The target is an ArsR/SmtB family transcription factor from Pseudonocardiaceae.

Target sequence: MHDAMLAPERAIMTGMDAMRDDLLNRTDVFKALSDPVRLDLLVRIAAVDEISCTDLVADADVTASTVSYHVKILKAAELVAVRKQGRNYHYAAKPAALIEIAALLNLLATTKPARRTKHAA

Starting nanobody, numbered sequentially: QVQLQESGGGLVQAGGSLRLSCAASGRTDSIKAMGWFRKAPGKEREFVAAIDLRDSEAYYADSVKGRFAFSRDNAKNTVYLQMNSLKPEDTAVYYCVALAIVPLGRYSAVLLLYWGQGTQVTVSS

Computed backbone of the complex, before any changes:
């Protein structure tokens, strides 16, 4: 263990605590994205406006039960929408939910940690 | 290559209203969602709201739900955030954000995130 670089007062860093809490509240999303088959399915779904289960099965070379299993996880994480039309299922990415996660990660990657020497600015 | 221009910020008394707009220009055909984040003094940027441009489904942070609402006019590339019942804690720089999904082929896509320059909203008590 090394000394933190004058680690900010962890109990009172409200801004960084809020961002950390937001990211931790979305661990369901990160778990949903961590499976390579599921991620591949999400990418394929996001590449078009809407895709049927039949087309997704054919495109991804997986079974329908595999698609159903993974899409259920993606739907629970609010990353895809499922539309049932009779016996057919259609999938679309939920870009509004994607924008939230993408923006949080972008901000994490570009935000400098707060420094204790900059009190009044 | 998308540029976002926010407008509609300003100074308003508590309980008042403002309408923010965000106009996208450039290669906008791949934009699938737009939204707003805000940065208040002493805080990091936080999510405010987003709208799916395909079906106009919107969602909001709990802190603004019921007070803020998305709208779009006939312009495809402009969204509005109606902000009602404003409180001093709504004081922030509001940033428009857009998500583009650009297909690279049948089986892959790139996600591109664009930010505006921000517009100041100040709510006085």
């Amino acid at each position: 263990m090394h000394d933190a670089m004058l680690a900010p007062e962890r109990a009172i860093m409200t801004g960084m605590d809020a961002m950390r809490d937001d990211l931790l509240n979305r661990t369901d999303v990160f778990k949903a994205l961590s499976d390579p088959v599921r991620l591949d399915l999400l990418v394929r779904i996001a590449a078009v406006d809407e895709i049927s289960c039949t087309d997704l099965v054919a495109d991804a070379d997986v079974t329908a039960s595999t698609v159903s299993y993974h899409v259920k996880i993606l739907k629970a994480a609010e990353l895809v929408a499922v539309r049932k039309q009779g016996r057919n299922y259609h999938y679309a990415a939920k870009p509004a939910a994607l924008i939230e996660i993408a923006a949080l990660l972008n901000l994490l990657a570009t935000t400098k940690p707060a420094r204790r020497t900059k009190h009044a600015a | 290559q998308v540029q976002l221009q926010e407008s509609g910020g300003g100074l308003v008394q508590a309980g008042g209203s403002l309408r923010l707009s965000c106009a996208a220009s450039g290669r906008t055909d791949s934009i699938k969602a737009m939204g707003w984040f805000r940065k208040a003094p002493g805080k990091e940027r936080e999510f405010v709201a987003a709208i799916d441009l395909r079906d106009s489904e919107a969602y909001y942070a709990d802190s603004v739900k019921g007070r803020f609402a998305f709208s779009r006019d006939n312009a495809k590339n402009t969204v509005y955030l109606q902000m009602n019942s404003l409180k001093p804690e709504d004081t922030a720089v509001y940033y428009c954000v857009a998500l583009a999904i650009v297909p690279l082929g049948r089986y892959s896509a790139v996600l591109l995130l664009y930010w505006g320059q921000g517009t100041q909203v100040t709510v006085s008590s």

All structures and effects described here are computed predictions, and no binding has been measured.

## Round 1

A50→F + I101→Y is predicted to be strongly deleterious. In the starting design, A50 (CDR2) rests on target A96 and I101 (CDR3) on target A46. The variant has no reliable docked structure. An aromatic ring may crowd one of these contacts, but the pair does not show which.

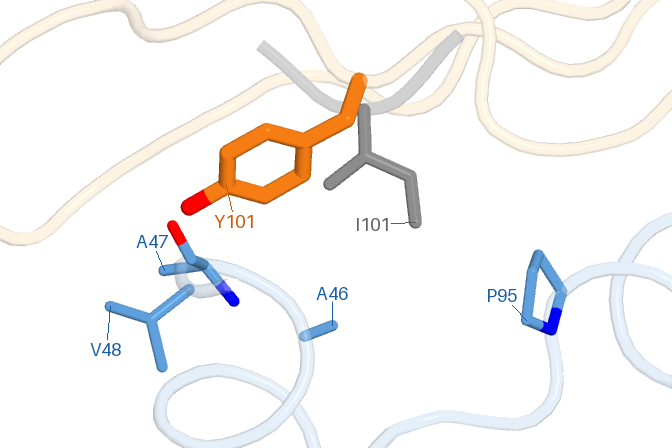
I101→Y overlaid on the earlier pose near target A46 and P95, with the old side chain gray, the new one orange and target residues blue. Only one of the repeated predictions is pictured each time, with dashes for its possible hydrogen bonds; the description keeps to bonds found in a majority of the models.

## Round 2

With L99→R + L113→Q in CDR3, predicted binding is greatly reduced. L99 lies against target P95, L98 and I99, and L113 against target A102, A103 and N106. The variant cannot be placed confidently, plausibly because charged or polar groups are costly to bury on this largely hydrophobic helix.

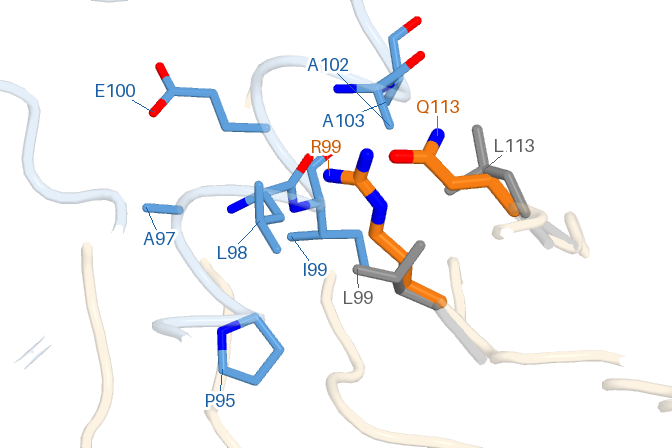
L99→R + L113→Q overlaid on the earlier pose beside target L98, I99, A102 and A103.

## Round 3

The predicted effect of L99→Y + P103→S is negative. The mutations alter CDR3 contacts with target P95, L98 and I99 and with target A47, respectively, and the binding mode becomes uncertain. Leucine may fit its patch better than tyrosine or arginine, although neither substitution is tested alone.

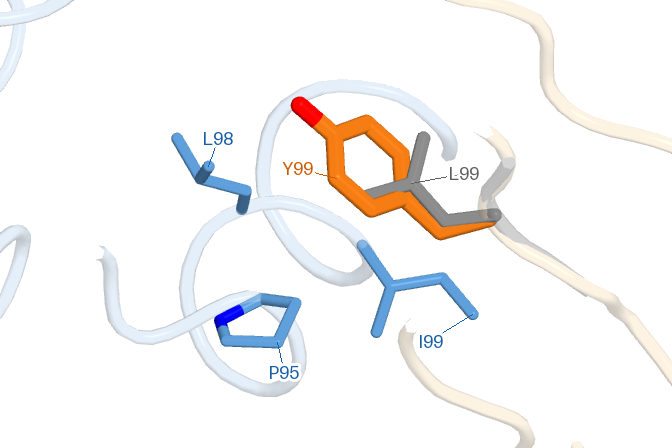
L99→Y overlaid on the earlier pose near target P95, L98 and I99.

## Round 4

Y59→I + I101→W is predicted to be neutral. In CDR2, isoleucine keeps the tyrosine's contact with target A96, while the CDR3 tryptophan still meets target A46. Framework F37 gains contact with target L104. Position 101 can evidently hold a large ring, which casts more suspicion on A50→F in round 1. The starting design remains the current lead.

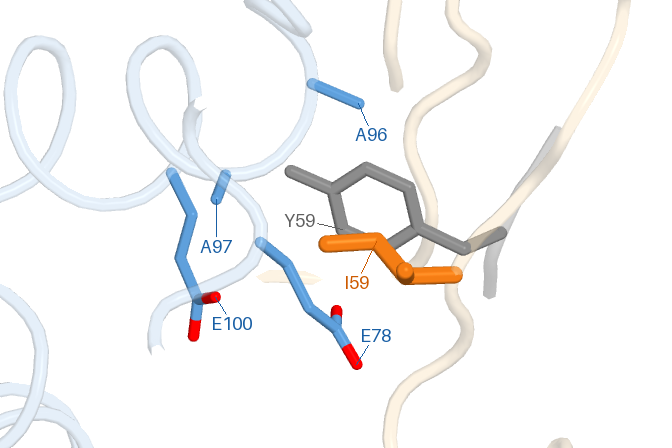
Y59→I with target E78, A96 and E100.

## Round 5

P103→A + A109→V is predicted to improve binding and is carried forward. Within CDR3, position 103 largely withdraws from target A47. Position 109, previously just grazing target V43, now packs against A47. The branched valine may cover this nonpolar spot well enough to offset two lost contacts, binder F37 with target L107 and binder I101 with target A46.

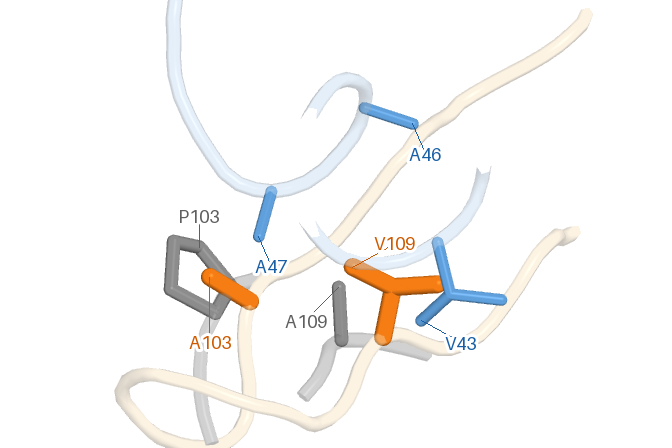
P103→A + A109→V beside target V43, A46 and A47.

## Round 6

D52→L + Y107→F is predicted to impair binding severely. In the current lead, D52 (CDR2) touches target P95, and Y107 (CDR3) lies against target R44 and D59. Both mutations remove hydrogen-bonding groups, which may matter, but no dependable pose remains to test that explanation.

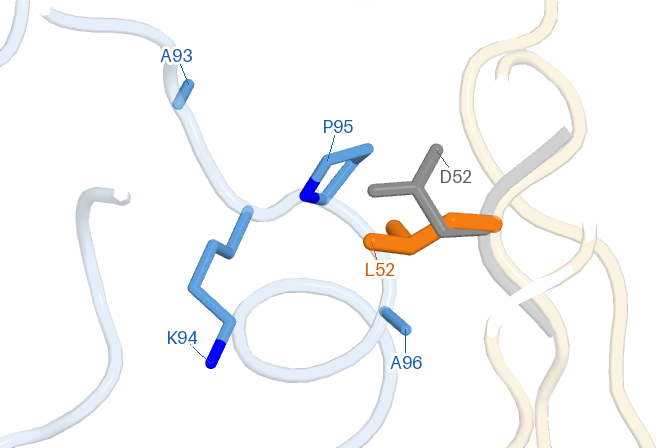
D52→L overlaid on the earlier pose near target K94, P95 and A96.

## Round 7

Predicted binding is sharply reduced by K32→Y + D52→W. K32 (CDR1) and D52 both contact target P95, at the start of a helix. Bulky rings may not fit around it, and the variant has no well-defined binding mode.

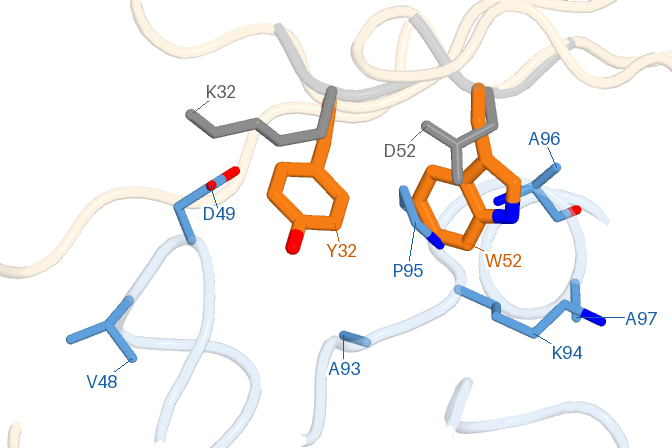
K32→Y + D52→W overlaid on the earlier pose near target D49, K94, P95 and A96.

## Round 8

E57→D + Y107→Q is predicted to be beneficial, and the variant becomes the current lead. In CDR2, E57 only brushes target K94, whereas the shorter aspartate forms a salt bridge with it. Q107 retains contact with target R44 but loses the tyrosine's contact with target D59. Binder R54 and V109 also gain contacts with target A92 and V43, respectively. The salt bridge is a plausible contributor, though its effect is not isolated.

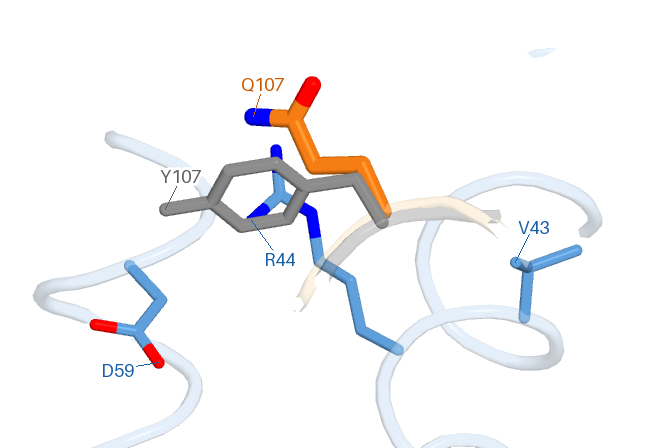
Y107→Q with target V43, R44 and D59.

## Round 9

For D52→Q + Q107→Y, the predicted effect is negative. In the current lead, D52 contacts target K94 and A96 and hydrogen bonds to the A96 backbone. Glutamine touches both residues and P95 but loses that bond, while the restored Y107 still meets target R44. A short, acidic side chain may be better placed to accept a backbone hydrogen bond at the helix start.

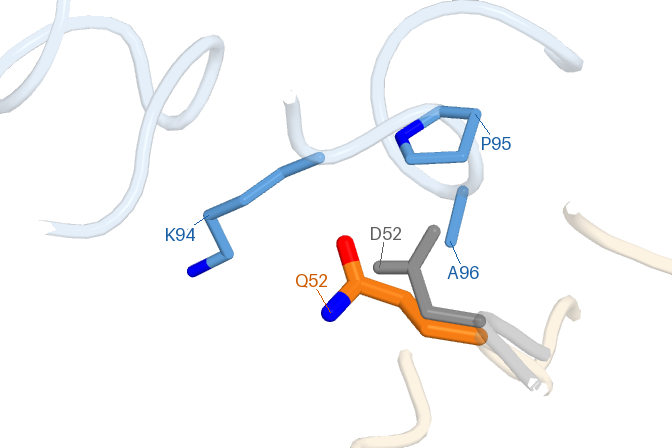
D52→Q with target K94, P95 and A96.

## Round 10

Y59→F + S108→P is predicted to be deleterious. Y59 only skims target E78, whereas phenylalanine packs against target E78, K94 and A96. In CDR3, position 108 loses its faint contact with target V43. The added packing does not explain the decline, and proline may constrain the loop unfavorably.

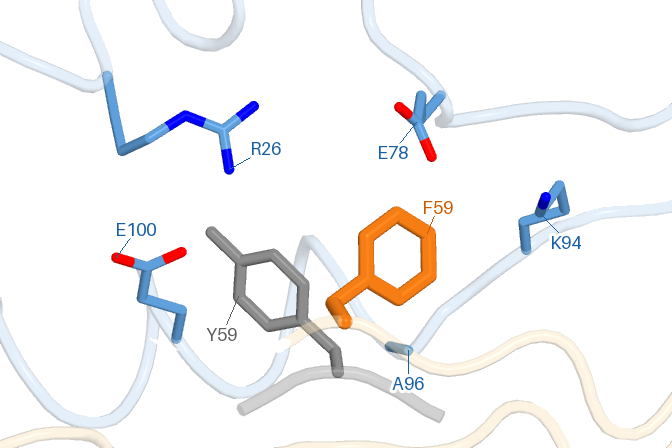
Y59→F with target E78, K94 and A96.

## Round 11

D52→Y alone is predicted to be highly deleterious. Replacing the aspartate that contacts target K94 and bonds to the A96 backbone leaves no credible pose. This isolates position 52 as sensitive. Leucine, tryptophan, glutamine and tyrosine are all larger and uncharged, so size, charge or both may account for their poor predictions.

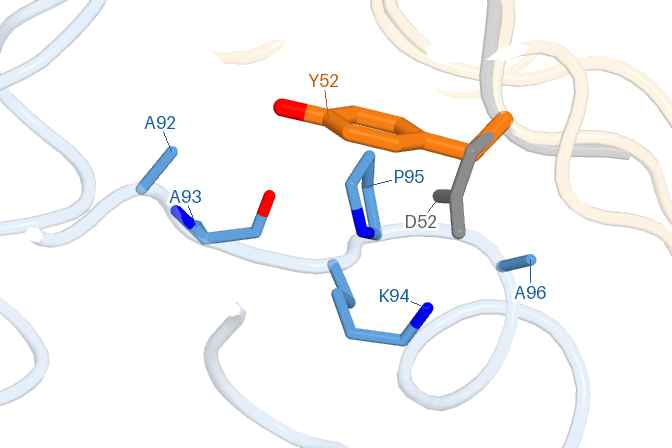
D52→Y overlaid on the earlier pose near target K94, P95 and A96.

## Round 12

I101→V is predicted to impair binding. In the current lead, I101 packs against target P95, but valine, one carbon smaller, makes only marginal contact with target A46. Given the tolerance of tryptophan in round 4, the position appears to need sufficient nonpolar reach.

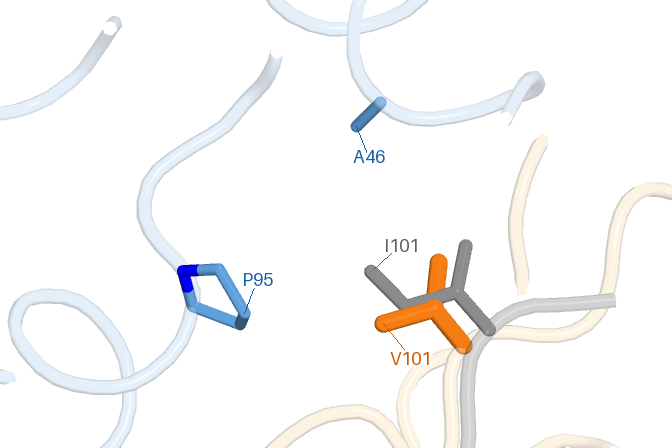
I101→V between target A46 and P95.

## Round 13

Predicted binding is improved by G35→S, which is retained. This CDR1 glycine scarcely reaches target I99, whereas serine packs against it, probably filling a small gap. Elsewhere, binder D55 gains a salt bridge with target K94, and binder L113 gains contact with target A102. As the only mutation, G35→S accounts for the gain, though possibly in part through these indirect changes.

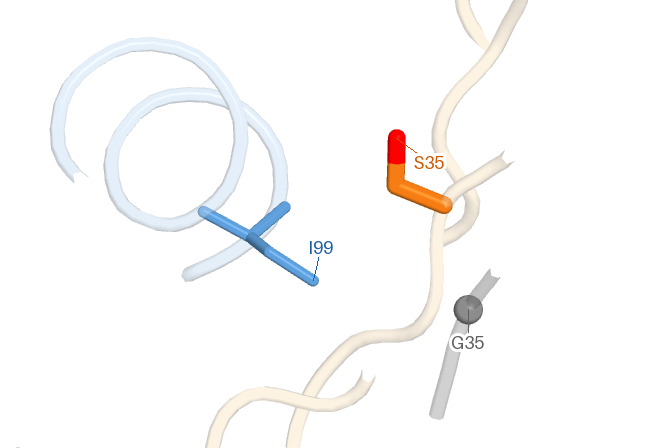
G35→S beside target I99.

## Round 14

V102→K + R106→K in CDR3 leaves predicted binding essentially unchanged. Position 102 has no persistent target contact before or after, and K106 preserves the arginine's salt bridge with target D59. Either positive side chain appears adequate there. Binder R54 gains a hydrogen bond to the target D49 backbone without evident benefit, and the current lead is kept.

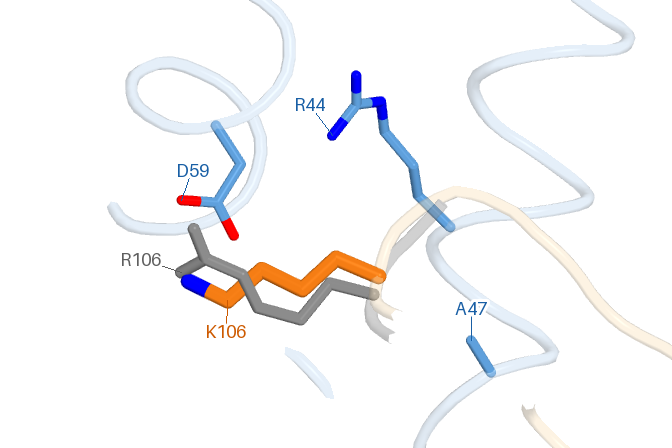
R106→K with target R44, A47 and D59.

## Round 15

Y59→P + G105→S has a positive predicted effect and enters the current lead. Y59 at this stage contacts target E78 and A96, and proline keeps only A96. Position 105 in CDR3 remains in marginal contact with target A47, and binder D52 loses a salt bridge with target K94. These contacts do not explain the gain. Introducing proline and removing glycine both restrict backbone motion, which may help.

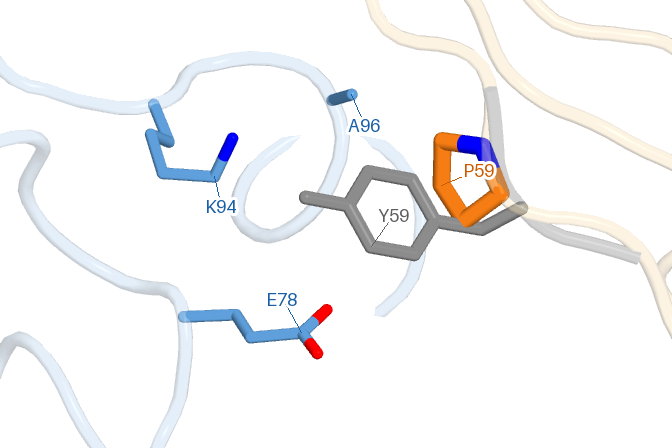
Y59→P with target E78, K94 and A96.

## Round 16

D29→F + R106→K is predicted to be neutral. Position 29 in CDR1 makes no lasting target contact as either residue, so the ring adds no steady packing. K106 again maintains the salt bridge with target D59. Neither mutation is carried forward.

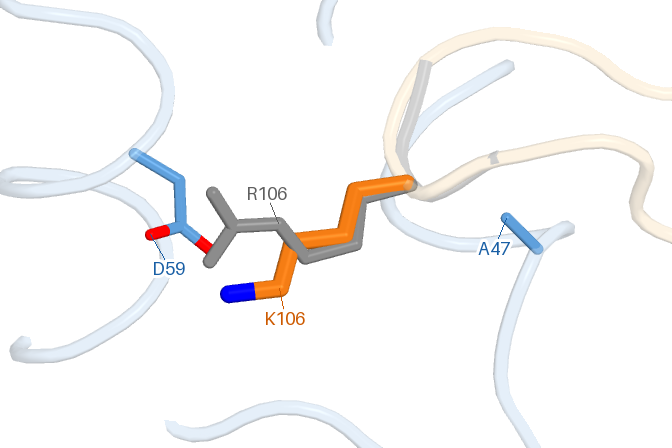
R106→K with target A47 and D59.

## Round 17

With A98→N + S108→R, predicted binding is reduced. Before and after mutation, these CDR3 positions only graze target I99 and V43, respectively. Binder Q107, however, loses its hydrogen bond to target R44. The larger polar residues may disturb the loop, weakening that neighboring interaction.

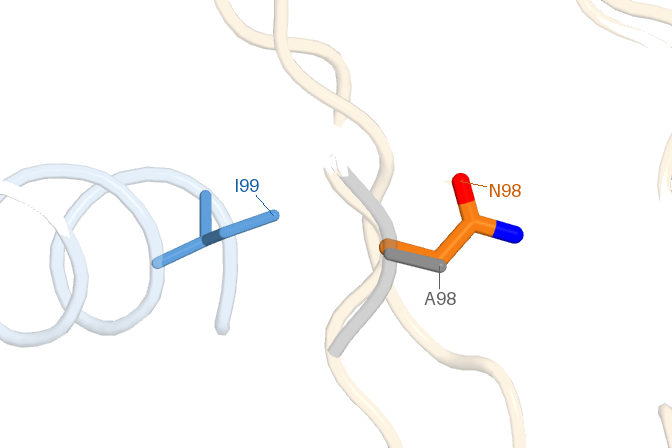
A98→N beside target I99.

## Final design

The best design is the lead from round 15, with predicted binding greatly improved over the start and a confidently modelled interface. It carries G35→S + E57→D + Y59→P + P103→A + G105→S + Y107→Q + A109→V.

Final sequence: QVQLQESGGGLVQAGGSLRLSCAASGRTDSIKAMSWFRKAPGKEREFVAAIDLRDSDAPYADSVKGRFAFSRDNAKNTVYLQMNSLKPEDTAVYYCVALAIVALSRQSVVLLLYWGQGTQVTVSS

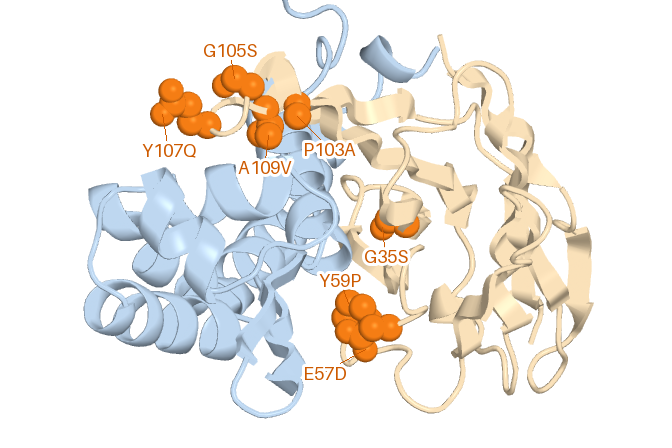
The final complex, with the target pale blue, the binder pale orange and side chains that differ from the start as orange spheres.

## What the target favors

The predictions favor mostly nonpolar coverage of the target helix from P95 to L107. Binder L99 covers target L98 and I99, with A33, V97 and the small S35 also meeting I99. Binder L113 covers target A102 and N106. Framework F37 and W115, unchanged throughout, lie on target A103 and L107, and W115 hydrogen bonds to N106.

At the start of that helix, the favored binder residues are aspartate at 52, a second aspartate at 57 paired with target K94, and compact A50 and P59 against target A96. On the helix bearing target V43, R44 and A47, the preferred design places hydrophobic V109 over V43 and A47 and hydrogen-bonding Q107 at R44. Target D59 pairs with arginine or lysine at binder position 106.

The predictions argue most directly against a bulky replacement for binder D52 and against shortening I101. Paired mutations also suggest avoiding a ring at binder position 50 or 32, polar replacements for L99 and L113, and proline or arginine at 108, although their individual effects remain unresolved.